The target is 5-hydroxyisourate hydrolase from Microbulbifer.

Target sequence: MHKAPITTHILDLHRGLPAAGVTVELHCAGLPLAIAETDSDGRIQQWGKDFELVPEHWSLVFQLQPWFEKYGGECFFPRATLEFMVVDRNRHHHVPLLLSQYGYTTYRGN

Starting minibinder: GEVEVTFRNRDGREVTVRIPVNSKVRDPQERLARALKRYLDANREYQSDAQAIQLVRTQFGILDALADDPELAERIVALFVEELDEFLDN

Here is the predicted structure of the unmutated complex.
């Protein structure tokens, strides 16, 4: 599968499962660019729309509350917004979300 | 004791990150260490030492926080290993 320049992977640390069916928005320079749902493995690898990386601030907005109400139960976070800087537009940017009910962690993958 | 992750960096030098053993999750710690080494060696051209060290510390920190629920810790390590192994062909 050909991967988009920005991808994510959501792991549900509470249940020990990938978080499938989470709606995630992709924003560039503060403007909505694309929206997708995580697949059965908890991943977004394509956004249904081609785009190029530009050296800007980008954000992933994870719509967590609807997902928790359906599948995960109680969660402190109705959404999570991860803003990051794209500097090297020639590099893939993988930004996972490691999600618990009362905390989350992210890091830059490859 | 300690769990060590030793990987080769972009300059061709070895870097070692040392993590205290947590007896409640020792076997998962060892599996995670092996997967991180495979990943970091395969991806050495694409990350700085700081990025690599941060990844190691982040994943072991999460595992340590789960030590009181070993079955959950096992499932989470399996997911970490799966993700790391997916990116071995960089």
């Amino acid at each position: 599968m050909h991967k988009a320049p920005i991808t994510t992977h959501i792991l549900d640390l509470h249940r020990g499962l990938p978080a499938a069916g989470v709606t995630v928005e992709l924003h560039c320079a503060g403007l909505p660019l694309a929206i997708a749902e995580t697949d059965s493995d908890g991943r977004i690898q394509q956004w249904g729309k081609d785009f190029e990386l530009v050296p800007e601030h980008w954000s992933l907005v994870f719509q967590l509350q609807p997902w928790f109400e359906k599948y995960g139960g109680e969660c402190f976070f109705p959404r999570a917004t991860l803003e990051f800087m794209v500097v090297d537009r020639n590099r893939h940017h993988h930004v996972p979300l490691l999600l618990s009910q009362y905390g989350y962690t992210t890091y830059r993958g490859n | 004791g300690e769990v060590e992750v030793t990987f080769r960096n972009r300059d061709g030098r070895e870097v070692t990150v040392r993590i205290p053993v947590n007896s409640k999750v020792r076997d998962p710690q060892e599996r995670l260490a092996r997967a991180l080494k495979r990943y970091l060696d395969a991806n050495r051209e694409y990350q700085s030492d700081a990025q690599a060290i941060q990844l190691v510390r982040t994943q072991f920190g999460i595992l340590d926080a789960l030590a009181d629920d070993p079955e959950l810790a096992e499932r989470i390590v399996a997911l970490f290993v799966e993700e790391l192994d997916e990116f071995l062909d960089n």

Every structure here is modeled, and every verdict on binding is a prediction drawn from those models rather than a measurement.

The first mutant, F87G, ranks better than the starting design. Phe87, in a binder loop, rests against the target's His94 and Asn110, whereas glycine only grazes Asn110. Other contacts shift too. The binder's Tyr39 trades its packing against Asn110 for contact with the target's Tyr107 and a hydrogen bond to the Arg108 backbone, and its Glu45 gains a salt bridge to target Arg91. Binder Gln59 loses its hydrogen bond to Tyr107, and Ile62 leaves target Leu98. Removing the ring may let the binder settle differently. This mutant becomes the parent, the best design so far, on which further replacements are made.

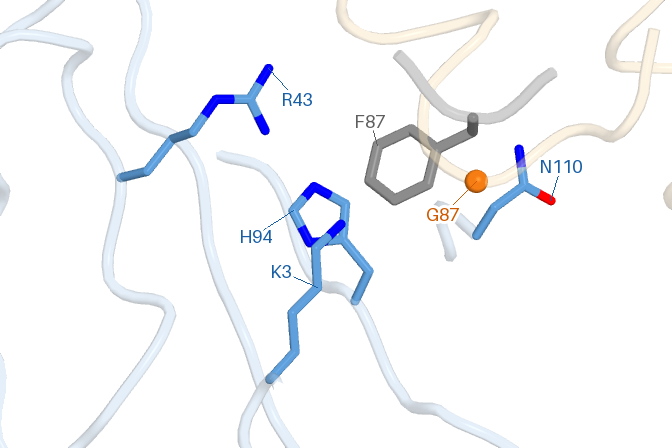
F87G, with the old side chain in gray, the new residue in orange, and target residues Lys3, Arg43, His94 and Asn110 in blue. The close-ups each come from a single predicted structure, whose polar contacts are dashed; the discussion ignores those that don't recur across predictions.

With R75Y, predicted binding is much weaker. Arg75, on the binder's third helix, donates hydrogen bonds to the backbone of target Arg15 and Gly16. Arginine's long reach and multiple donors suit exposed loop carbonyls, and tyrosine probably cannot reproduce that grip. The mutant has no reliable placement on the target, and Arg75 stays.

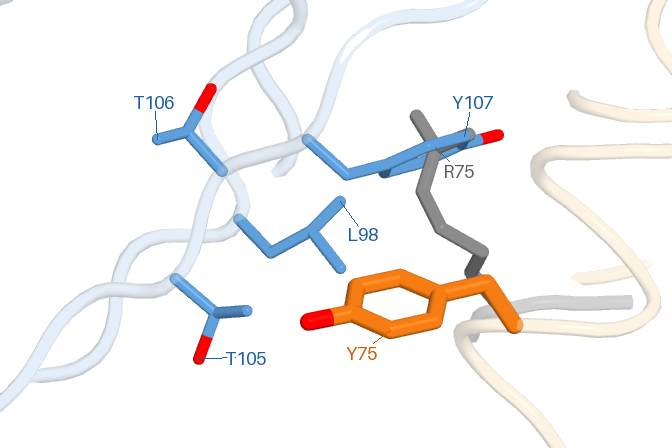
R75Y, with the parent overlaid on the mutant's pose, near target Leu98, Thr105, Thr106 and Tyr107.

Y46F/L84H comes out far behind in the prediction. In the parent, loop residue Tyr46 hydrogen-bonds to target Arg91 and lies against Arg91 and Arg108, while Leu84 on the third helix touches target Tyr107. Phenylalanine lacks the hydroxyl, and histidine makes a hydrophobic contact more polar. Either could be costly, but the replacements come together and the resulting pose is uncertain. Neither is kept.

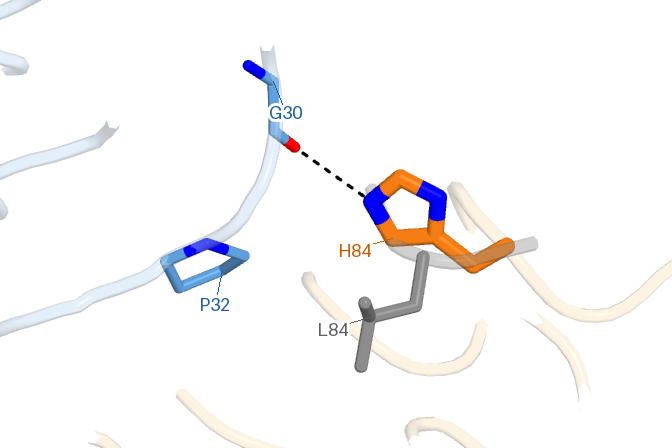
L84H, with the parent overlaid on the mutant's pose, near target Gly30 and Pro32.

E83S is predicted to bind far worse than the parent. From the binder's third helix, Glu83 hydrogen-bonds to the target's strand residues His9 and His94 and touches Pro96. Serine is probably too short to span those histidines, and the model finds no convincing way to dock the mutant.

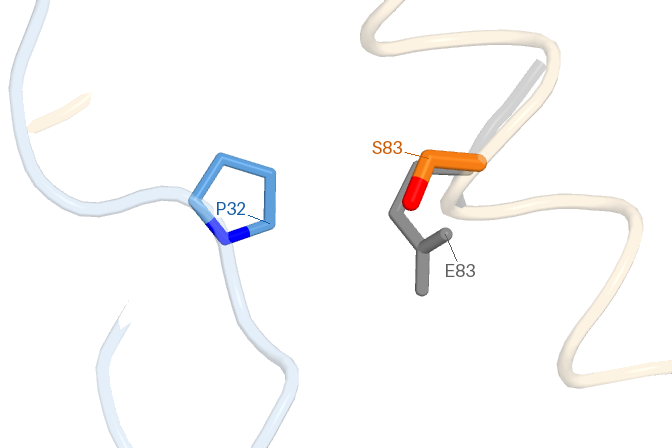
E83S and target Pro32, with the parent superimposed on the mutant's pose.

The pair Y39L/E45T ranks far worse. On the binder's first helix, it removes the aromatic side chain that meets target Tyr107 and the Arg108 backbone. In the following loop, it removes the charge that pairs with target Arg91. With no trustworthy pose to inspect, either loss, or both, could be responsible.

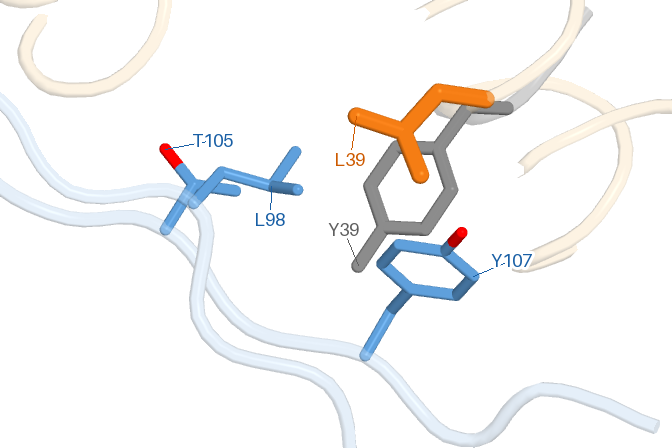
Y39L and target Leu98, Thr105 and Tyr107, with the parent superimposed on the mutant's pose.

For Y39V/R75E, predicted binding is sharply reduced. Valine offers target Tyr107 much less surface than a ring does, and glutamate cannot donate the hydrogen bonds that binder Arg75 gives to the target's backbone. Both are plausible costs, though the mutant's position is too uncertain to show either. The parent still carries only F87G.

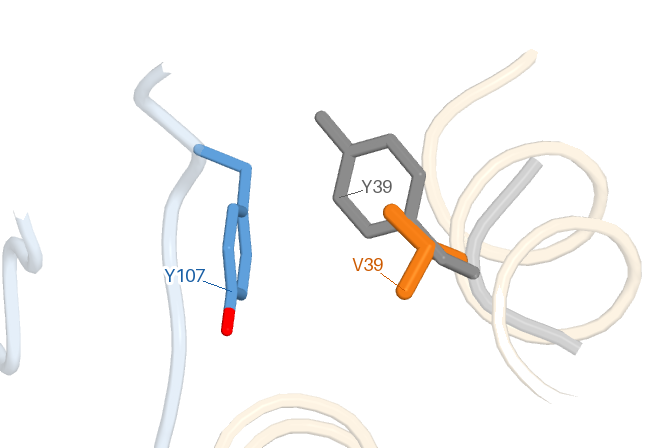
Y39V beside target Tyr107, with the parent laid over the mutant's pose.

L79K falls far behind the parent in the prediction. Leu79, on the binder's third helix, nestles against the target's Leu11, Gly16 and Leu17. The lysine mutant cannot be placed with confidence, and a likely reason is that this nonpolar patch offers nothing to offset burying a charge.

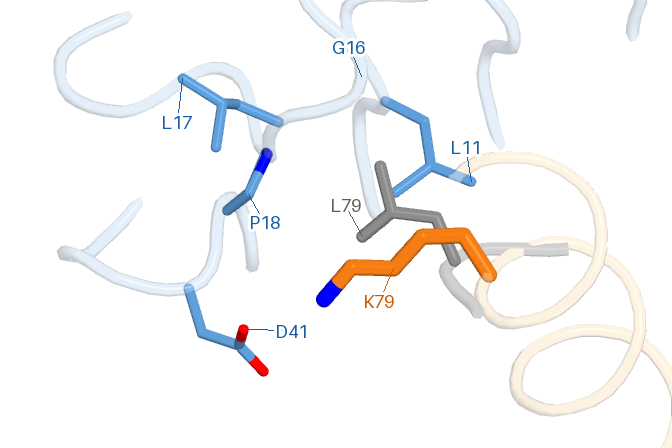
L79K with target Leu11, Gly16, Leu17, Pro18 and Asp41.

Q59H is predicted to bind better. In the parent, Gln59 on the second helix only brushes target Leu98 and Tyr107, while histidine sits against Tyr107. A flat ring probably makes a better partner for that aromatic side chain than a flexible amide does. Q59H joins F87G in the parent.

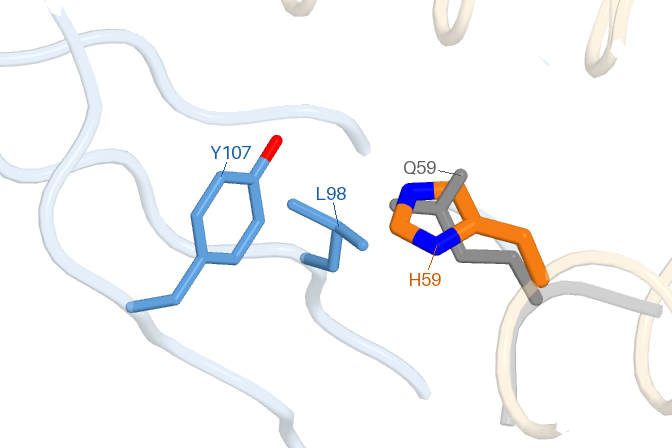
Q59H with target Leu98 and Tyr107.

T58S ranks worse than this new parent. Thr58, also on the binder's second helix, makes glancing contact with target Thr105, and serine keeps no consistent contact with the target. The missing methyl group may matter, although so light a touch is thin evidence for a cause. Threonine is retained.

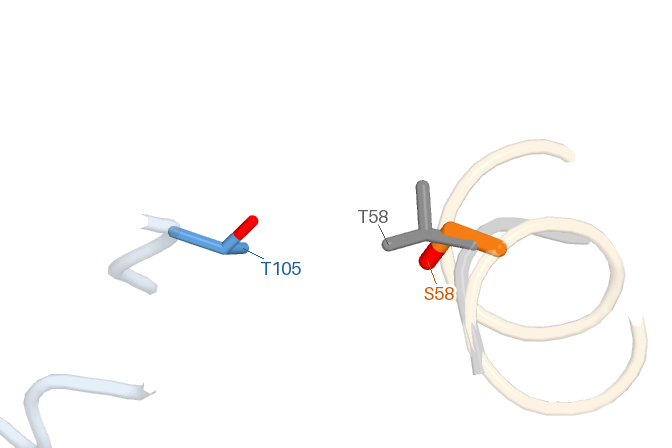
T58S beside target Thr105.

Predicted binding is weaker with E82L. Glu82, on the binder's third helix, forms a salt bridge with target Arg43, which leucine hardly reaches. The replacement appears to give up a charge pair without gaining useful packing in return, and it is dropped.

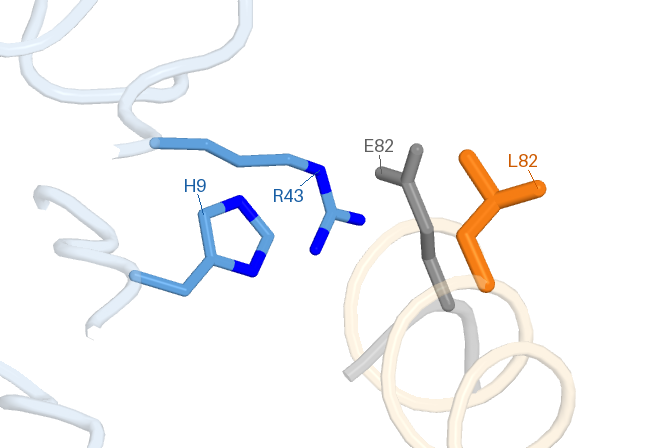
E82L with target His9 and Arg43.

Y39F comes out ahead in the prediction. The binder's Tyr39 lies against target Tyr107 and Gly109 and hydrogen-bonds to the Arg108 backbone. Phenylalanine gives up that bond, keeps the packing and adds contact with target Asn110. This suggests that the ring is the useful part and the hydroxyl is dispensable. The leucine and valine mutants fit that reading, though each carries a second replacement. Phe39 goes into the parent.

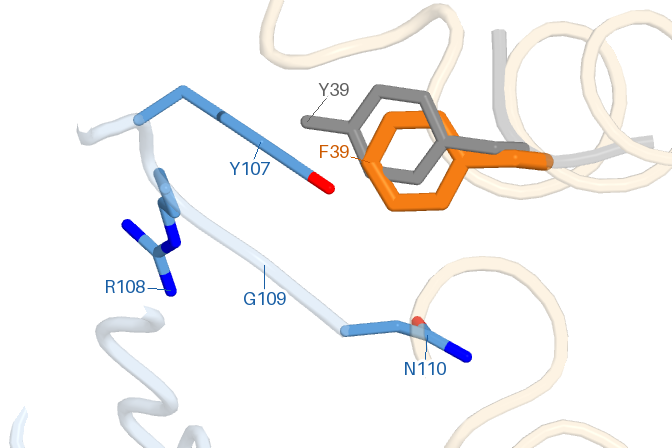
Y39F with target Tyr107, Arg108, Gly109 and Asn110.

E83W ranks far worse. Tryptophan still hydrogen-bonds to target His9 and extends its packing to Ile10 and Leu98, but the bond to His94 is gone. Elsewhere, binder Thr58 gains contact with target Thr105, while binder His59 and Arg75 lose their holds on Tyr107 and Gly16, respectively. The bulky ring seems to buy local packing at the expense of the histidine bridge and the wider fit.

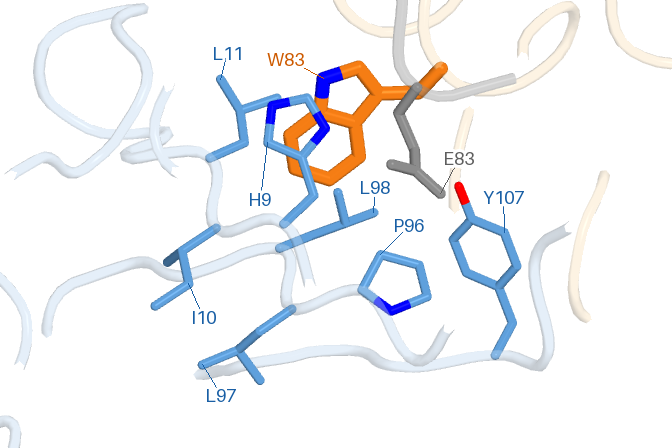
E83W among target His9, Ile10, Leu11, Pro96, Leu97, Leu98 and Tyr107.

F80I leaves predicted binding essentially unchanged. Phe80, on the binder's third helix, presses against target Leu11, Leu13 and Leu98, whereas isoleucine only skims Leu11 and Leu98. Binder Leu84 gains contact with target Tyr107, which may compensate. An aromatic ring thus looks optional at position 80, but the parent stays as it is.

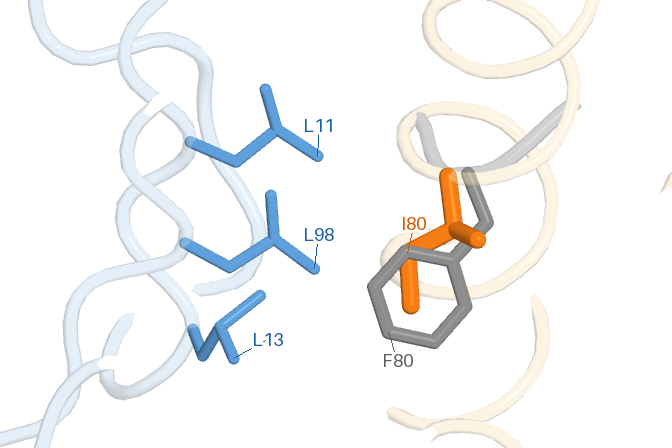
F80I with target Leu11, Leu13 and Leu98.

R75T/G87R is predicted to bind much worse. Threonine is probably too short to reach the backbone of target Arg15 and Gly16. Arginine at binder position 87 puts bulk and positive charge where glycine sits lightly by target Lys3 and Asn110. No dependable pose emerges and the effects cannot be separated, but every mutant so far that lacks Arg75 ranks far below its parent.

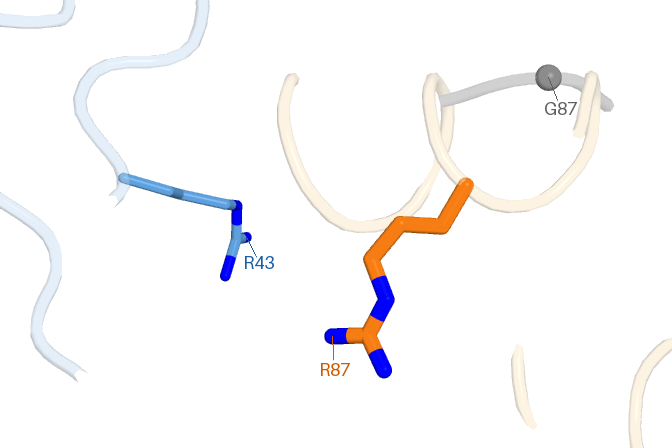
G87R beside target Arg43, with the parent laid over the mutant's pose.

With L66A/F80L, predicted binding is improved. Position 66, on the binder's second helix, has no lasting target contact as either leucine or alanine. Leu80 keeps the contact with target Leu98 but gives up Leu11 and Leu13. Meanwhile, binder Thr58 settles against target Thr105, and binder Ile76 leaves target Gly16. These contacts do not readily explain the gain, and neither replacement can take the credit alone. Both are carried forward.

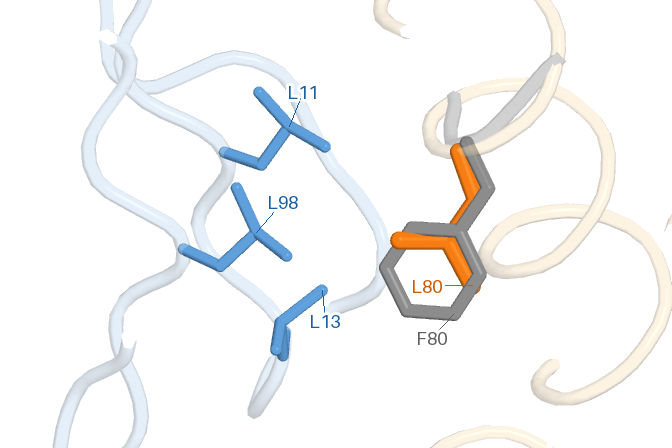
F80L with target Leu11, Leu13 and Leu98.

E83K comes out far behind in the prediction. Like glutamate, lysine is modeled with hydrogen bonds to target His9 and His94, but it brings a positive charge close to target Arg43. The binder also loses packing from Phe39, Leu79 and Leu80 to the target's Asn110, Pro18 and Leu98, respectively. Taken with the serine and tryptophan mutants, this suggests that position 83 depends on glutamate's combination of reach, modest bulk and negative charge.

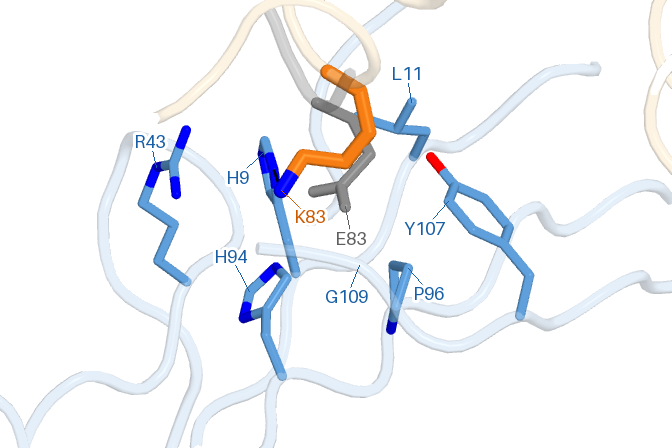
E83K among target His9, Leu11, Arg43, His94, Pro96, Tyr107 and Gly109.

The best design overall is Y39F/Q59H/L66A/F80L/F87G. It ranks far better than the starting design, and its interface is predicted with confidence.

Its sequence: GEVEVTFRNRDGREVTVRIPVNSKVRDPQERLARALKRFLDANREYQSDAQAIQLVRTHFGILDAAADDPELAERIVALLVEELDEGLDN

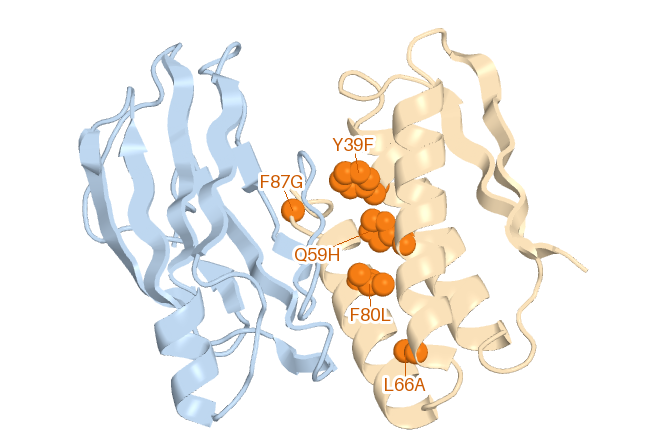
The whole final complex, with the target in pale blue, the binder in pale orange and the side chains that differ from the start as orange spheres.

Against this target, the predictions favor a binder whose third helix combines specific polar contacts with hydrophobic packing. That means glutamate at 83 to bridge target His9 and His94, glutamate at 82 to pair with Arg43, arginine at 75 to hold the backbone of Arg15 and Gly16, and leucine at 79 to cover the patch around Leu11 and Leu17. Binder position 80, facing target Leu98, is more forgiving and accepts aliphatic as well as aromatic side chains.

Around the target's Tyr107, the predictions favor rings on the binder, with phenylalanine at 39 and histidine at 59. They also prefer threonine to serine at 58, beside target Thr105, and glycine to phenylalanine at 87. The binder's Glu45 and Tyr46 engage target Arg91 and look worth keeping, though neither is tested alone. The changes to avoid, by these predictions, are a charge at 79, the loss of arginine at 75 or of the acid at 82, and a short, bulky or positive side chain at 83.